# Editing a minibinder against an archaeal DUF4365 protein

A tyrosine stands out from one helix of this site, offering a binder both an aromatic face and a hydroxyl group. Beside that helix runs a strand rich in lysine and arginine. The target is an archaeal DUF4365 domain-containing protein, possibly only one domain of it, and the binder has 63 residues. All structures and outcomes here come from a structural model, so the effects are plausible but untested by experiment.

Target sequence: MKLLDLIHVNANDVKDLNEYESARLLDKLFRYEFENNSLEVSCLTFSSDPKIKDQGIDAVITKALPTGLNILPAGISIFQFKASKQVFNVKKEFCKKSLANNEWYLKPLLKEFLEKGATYVLINTREVWNYAQKEDRKKKIKNELNKIDNELEFPIEIYTAEKFRRNILK

Starting binder: GRVEAIKPITVDVDALENDPETQARVERKIRKGIARAEREGLDLDIVLIYDDDRVNIYAFLED

Predicted complex (target, then binder):
């Protein structure tokens, strides 16, 4: 088997990675992009703490990137990582339920970044969605959130498993 | 840890699939990464990220 066939044609999809493996891969890729472009790594924060994951943020870029870098949009960004084919539940991912009045509200940290103009980036390494499926998902997210906060508007990017190929040579 | 084995490679997907000069250039760079991984006793983790008609190729040393 030729080397290029191994790395390009016969590389494994990332679909078999679990959530932790996927997050580790994305951590490596994000940090490398920052280093390769001489960006300040302190602006990139990954949440490995389960308590921060409940805030709907797995990674954040807190200082605006001057230009997009592949899966990293220009500007500030928040990221949510998934390695699951489970139905994406917008309320579960973006919201909390108030104990005081039993109503849904946006997770405070997520809302803060979105109001600052952050791009919300969903990366699901288990799914394979075409363009129309991704656009439908963005529309569903916006429609569901507008029921809770009708003035909230933010860009959404979605990347799925077909965006990546991987091979580990031993 | 995480150590980059080669500088990233950006090429057209069509060229990677069909252009012998591009293929040879990419192969030579990956083989440098393989040689480095062998010298250090580490695995080589190769990742491709597709961006429209281009692909970015990364290689990391994996302990």
């Amino acid at each position: 088997m030729k080397l290029l066939d191994l790395i390009h044609v016969n590389a494994n999809d990332v679909k078999d990675l679990n959530e932790y493996e996927s997050a580790r891969l994305l951590d490596k890729l994000f940090r490398y992009e920052f280093e390769n472009n001489s960006l300040e790594v302190s602006c990139l924060t990954f949440s490995s703490d389960p308590k921060i994951k409940d805030q709907g943020i797995d990674a954040v870029i807190t200082k605006a990137l001057p230009t997009g870098l592949n899966i990293l949009p220009a500007g500030i960004s928040i990221f949510q990582f998934k390695a699951s084919k489970q139905v994406f539940n917008v309320k579960k991912e973006f919201c909390k339920k108030s104990l005081a009045n039993n109503e849904w509200y946006l997770k405070p940290l997520l809302k803060e970044f979105l109001e600052k103009g952050a791009t919300y980036v969903l990366i699901n390494t288990r799914e394979v969605w075409n363009y129309a499926q991704k656009e439908d998902r963005k529309k569903k997210i916006k429609n569901e959130l507008n029921k809770i906060d009708n003035e909230l508007e933010f860009p959404i990017e979605i990347y799925t498993a077909e965006k990546f190929r991987r091979n580990i040579l031993k | 840890g995480r150590v980059e084995a080669i500088k990233p490679i950006t090429v057209d997907v069509d060229a990677l699939e069909n252009d012998p000069e591009t293929q040879a250039r990419v192969e030579r760079k990956i083989r440098k990464g393989i040689a480095r991984a062998e010298r250090e006793g580490l695995d080589l983790d190769i990742v491709l990220i597709y961006d429209d008609d281009r692909v970015n190729i990364y290689a990391f040393l994996e302990d």

The binder's third strand pairs with the target strand between K163 and L169. Its fourth strand faces the target helix carrying K28, L29 and the tyrosine, Y32, while its own helices meet the target's N-terminal helix. Edits always refer to the binder, and each variant is compared with the parent, the best design so far.

## I6L

Binder I6 lies in a loop and makes no lasting contact with the target. With leucine there, predicted affinity increases, and this variant becomes the parent. L6 forms a backbone hydrogen bond to target Y32, and binder A5 replaces E4 against that tyrosine. Leucine lacks isoleucine's branch next to the backbone, which may let the loop settle differently.

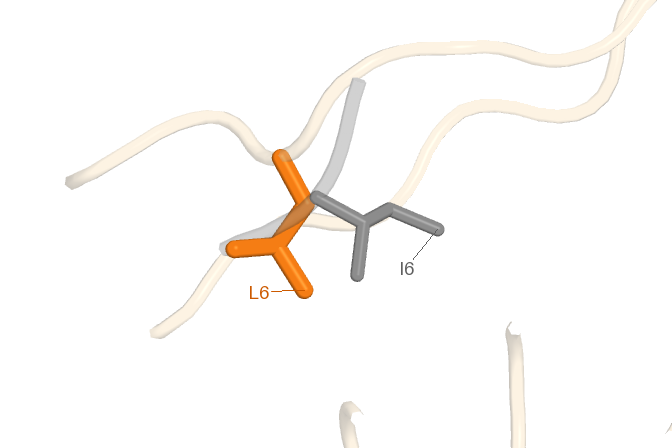
I6L, with no target residue near enough to draw; close-ups show the old side chain in gray, the new in orange and target residues in blue. The close-ups each come from a single predicted structure, whose polar contacts are dashed; the text counts only contacts that most of the models share.

## V3E and D45Y

Binder V3, in the first strand, touches target K28. D45, in the third, forms salt bridges with target K28 and R166 and touches I168. The pair of edits is strongly disfavored by the calculation and is dropped. The model finds no reliable binding arrangement. Removing an acid from between two positive charges is a plausible cause, although V3E may contribute.

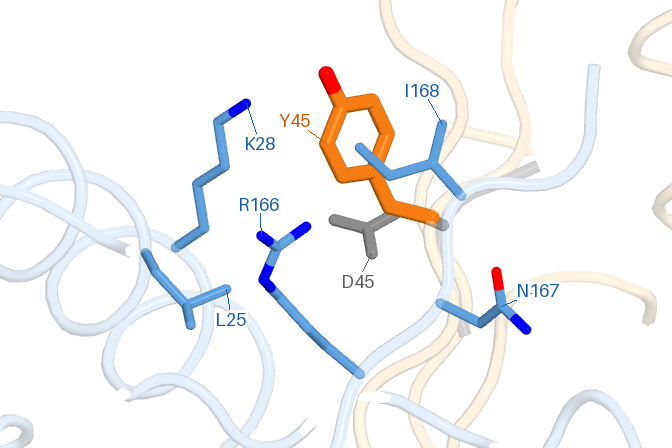
D45Y with target L25, K28, R166, N167 and I168.

## Y50K and F60W

Binder Y50, in the third strand, hydrogen-bonds to target K163 and rests against R165. F60, in the fourth, contacts target K28, L29 and Y32. Together these edits are predicted to weaken binding greatly, so the parent stays. K50 keeps the hydrogen bonds but brings a positive charge close to R165, while W60 reaches the same residues as phenylalanine. Repulsion is a likely explanation, but the bulkier ring could also be costly.

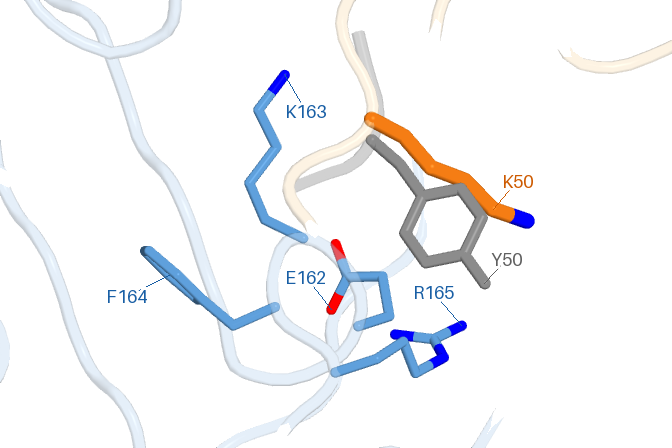
Y50K with target E162, K163, F164 and R165.

## N56Q and F60M

Both positions lie in the binder's fourth strand, where N56 grazes target N70 and F60 covers K28, L29 and Y32. Predicted affinity is essentially unchanged, and the parent is retained. The longer Q56 hydrogen-bonds to N70, and M60 preserves the contacts of F60. Flexible, nonpolar methionine seems a workable substitute for the ring, though the new hydrogen bond could be masking a loss.

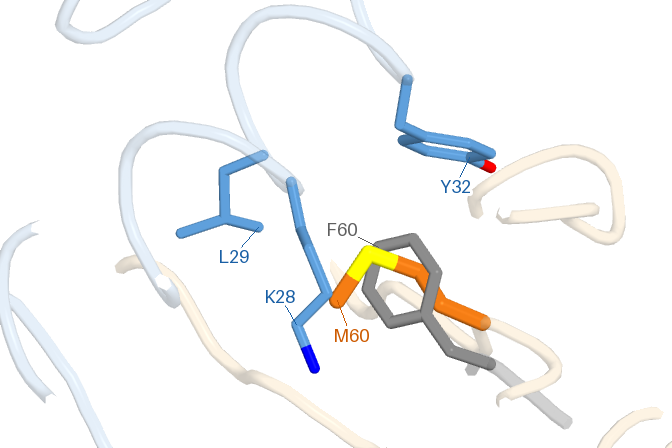
F60M with target K28, L29 and Y32.

## F60Y

This edit adds only a hydroxyl to the binder ring that meets target K28, L29 and Y32. It is expected to reduce affinity sharply and is not kept. Y60 still touches K28 and Y32 but loses L29, and binder V3 loses K28. A hydroxyl is costly to bury without a partner, so it probably displaces the ring from the nonpolar surface of L29.

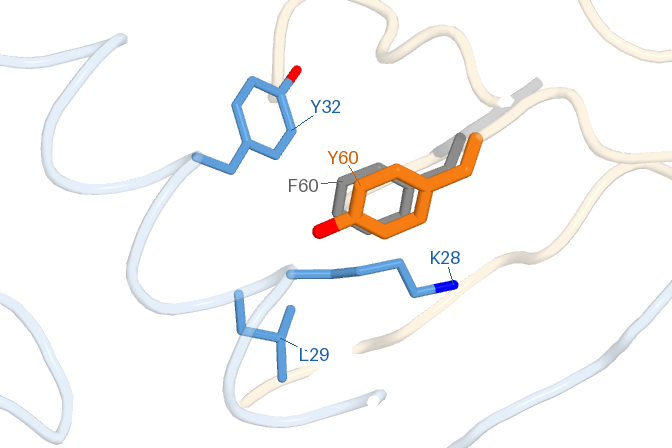
F60Y with target K28, L29 and Y32.

## E27K and I46V

Binder E27, in the second helix, touches target L3. I46, in the third strand, pairs its backbone with target N167 and sets its side chain against L169. The calculation disfavors this variant, leaving the parent in place. K27 still meets L3, and V46 keeps the backbone bond but no longer reaches L169. Lost nonpolar contact may be responsible, though the charge reversal cannot be excluded.

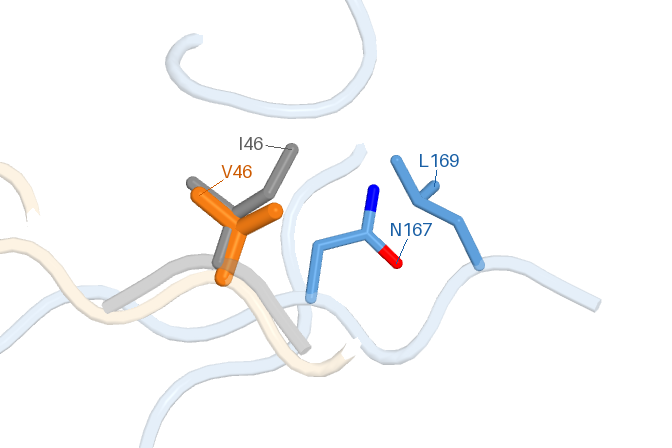
I46V with target N167 and L169.

## V47A

Binder V47 points from the third strand toward target L29. Predicted affinity decreases with alanine, and the edit is discarded. A47 only brushes target L25, L29, R165 and R166. New hydrogen bonds from binder E17 and Y50 to target H8 do not compensate, which suggests that filling the space between the target's helix and strand matters more.

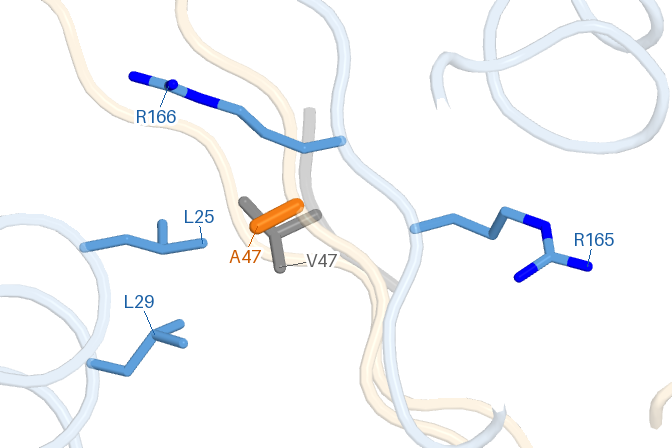
V47A with target L25, L29, R165 and R166.

## P8L and F60I

Binder P8, in a loop, lies against target Y32 and N36, while F60 meets Y32 along with K28 and L29. The combination is predicted to weaken binding severely and goes no further. No dependable complex emerges from the model. Proline restrains the loop and phenylalanine supplies a broad flat surface, so either loss could disturb the fit around Y32.

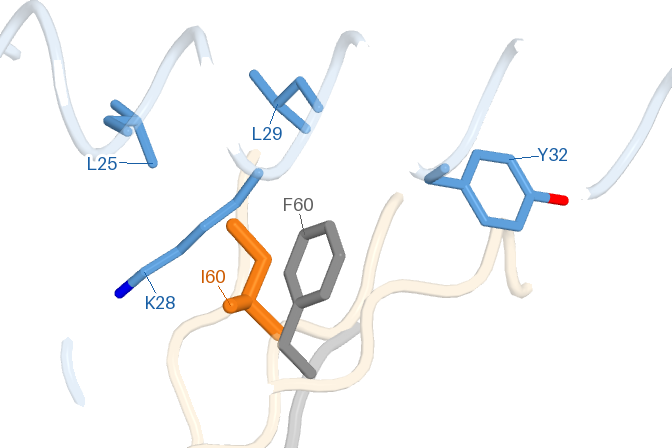
F60I with target L25, K28, L29 and Y32.

## D43I and N56T

Binder D43, early in the third strand, touches target K170, and N56 lies at the fringe of target N70. This variant is favored by the calculation and becomes the parent. I43 makes only glancing contact with I168, L169 and K170, and T56 remains marginal to N70, so the contacts do not explain the gain. Both new residues are β-branched and suit strands, which may steady the binder's sheet.

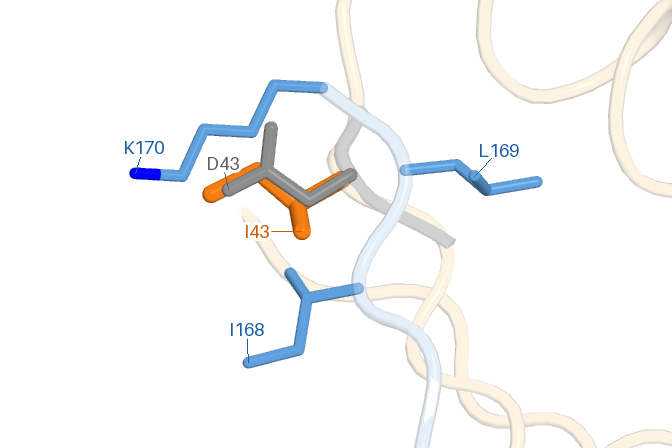
D43I with target I168, L169 and K170.

## I49A and F60N

Binder I49, in the third strand, sits among target L29, N70, K163 and F164, and F60 also touches L29, with K28 and Y32. Predicted affinity falls steeply, and neither edit is adopted. The model cannot place this binder with confidence. Shrinking one side chain and making the other polar probably strips away too much of the nonpolar surface around L29.

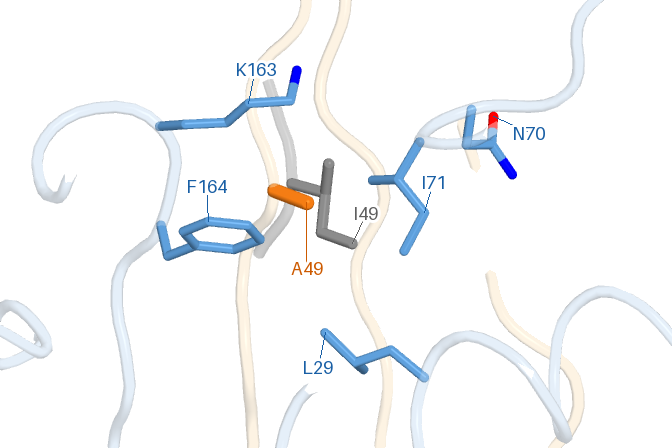
I49A with target L29, N70, I71, K163 and F164.

## I49L

Here binder I49, still among target L29, N70, K163 and F164, changes shape but not size. The calculation shows no real preference, so the parent stands. L49 gives up L29, gains I71 and keeps its other partners. The pocket appears to accept more than one aliphatic shape, with one nonpolar contact offsetting another.

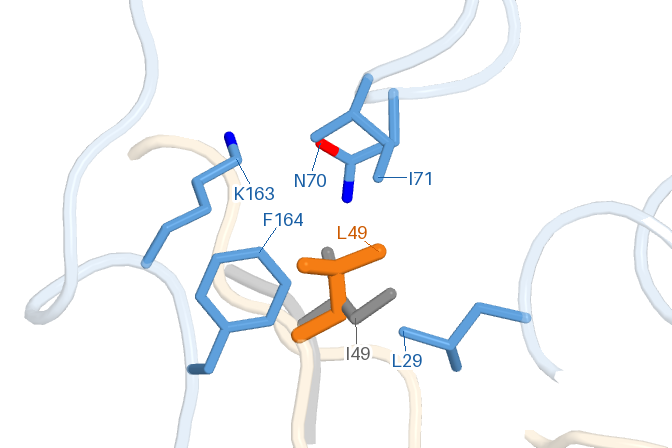
I49L with target L29, N70, I71, K163 and F164.

## K29F and I49V

Binder K29, in the second helix, has no persistent target contact, whereas I49 touches target L29, N70, K163 and F164. These edits are expected to enhance affinity, and both pass into the new parent. F29 also stays off the target, and V49 keeps all of isoleucine's partners. Binder Q23, V26 and E27 now meet target L4, so the helix may be seated better, but neither edit can be credited alone.

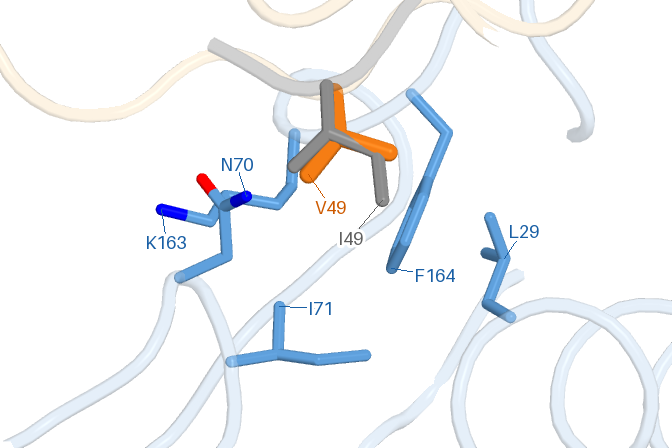
I49V with target L29, N70, I71, K163 and F164.

## L16A and E62K

Binder L16, in the first helix, contacts target I7 and H8. E62, in the fourth strand, forms salt bridges with target R24 and K28. A large decrease in predicted affinity follows, and the parent is unchanged. A16 merely skims target L3, while K62 loses the salt bridges and sits near R166. Lost nonpolar contact and charge repulsion probably both contribute.

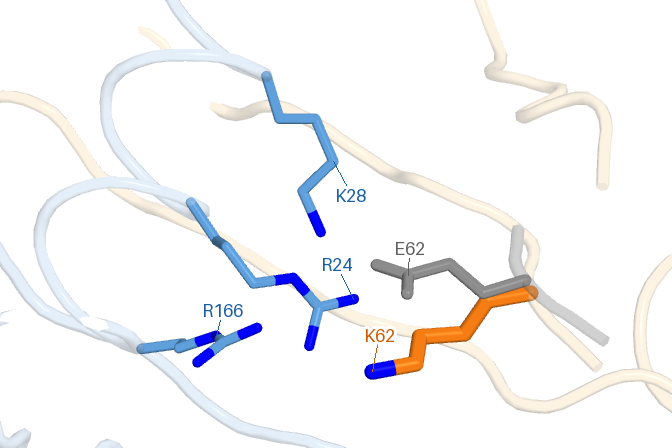
E62K with target R24, K28 and R166.

## L44T

Binder L44, in the third strand, meets target L169 through both a backbone hydrogen bond and its side chain. Threonine is predicted to weaken binding and is set aside. T44 retains the hydrogen bond but loses the side-chain contact, even as binder I46 picks up L169. Strand pairing seems to work best here with a larger nonpolar residue alongside.

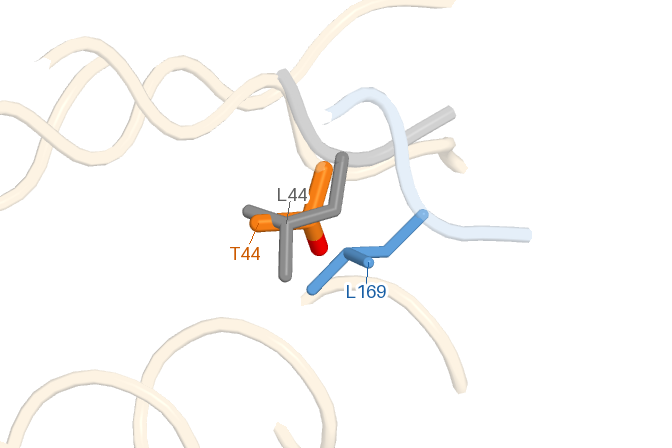
L44T with target L169.

## A59L

Binder A59, in the fourth strand, has no stable contact with the target. Leucine is predicted to strengthen binding, making this variant the parent. L59 does not engage the target either, but binder I43 gains contact with target K170, and I46 with target L6 and N167. Strand side chains alternate faces, so L59 should point away from F60, perhaps filling the binder's core and adjusting the sheet.

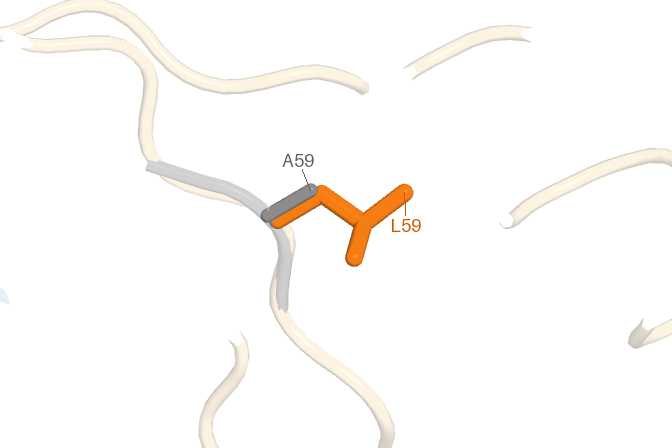
A59L, with no target residue close enough to appear.

## E4K and F60L

Binder E4, in the first strand, only skirts target Y32, while F60 spans K28, L29 and Y32. The variant is disfavored by the calculation and is not carried forward. K4 has no consistent contact, L60 keeps only Y32, and binder V49 loses L29. Reduced coverage of the target helix is the likelier cause, although the added positive charge may matter too.

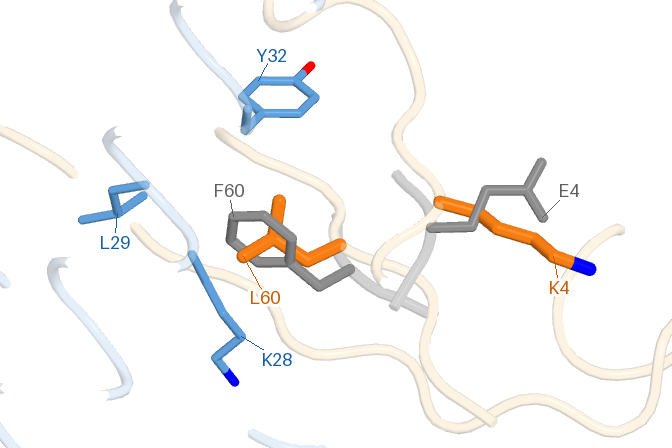
F60L and E4K with target K28, L29 and Y32.

## L16M

Binder L16 rests against I7 and H8 in the target's N-terminal helix. Methionine is expected to reduce affinity, so leucine stays. M16 keeps H8 but loses I7, and binder I46 loses target L6 and N167. Leucine's branched tip probably fits this surface better than an unbranched chain does.

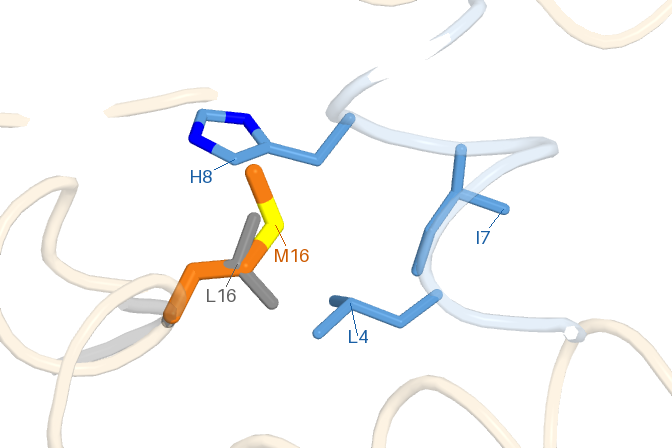
L16M with target L4, I7 and H8.

## What the target wants from a binder

The best design carries I6L, K29F, D43I, I49V, N56T and A59L. The calculation favors it far above the start and models its interface with confidence.

Final binder: GRVEALKPITVDVDALENDPETQARVERFIRKGIARAEREGLILDIVLVYDDDRVTIYLFLED

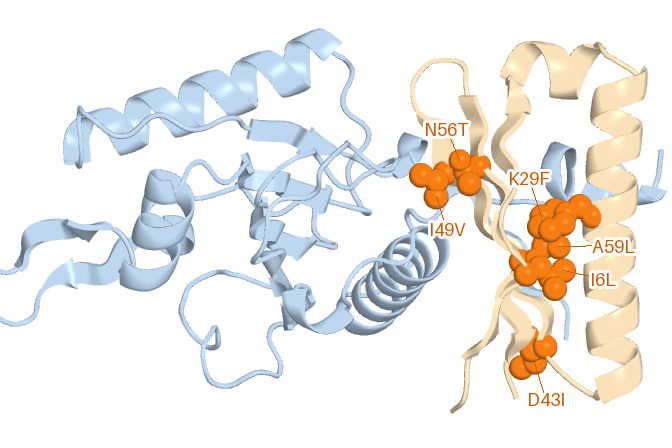
The final complex, with the target in pale blue, the binder in pale orange and side chains that differ from the start as orange spheres.

The predictions favor a binder strand that pairs through positions 44, 46, 48 and 50 with target L169, N167, R165 and K163, supported by nonpolar side chains. Leucine at 44 and valine at 47 outperform the smaller residues tried, and isoleucine at 46 is probably worth keeping. Position 49 accepts isoleucine, leucine or valine. Against the target's N-terminal helix, leucine is preferred at 16.

Binder position 60 appears to need a nonpolar side chain that covers target K28, L29 and Y32. Phenylalanine does so and methionine may, whereas tyrosine is strongly disfavored. Tryptophan, isoleucine, leucine and asparagine appear only in disfavored double edits.

Around the target's basic residues, the predictions lean toward acids at binder positions 45 and 62 and away from lysine at 50 and 62, though this evidence also comes from paired edits. Finally, they favor leucine at 6 and 59, whose side chains seem to act by shaping the binder itself.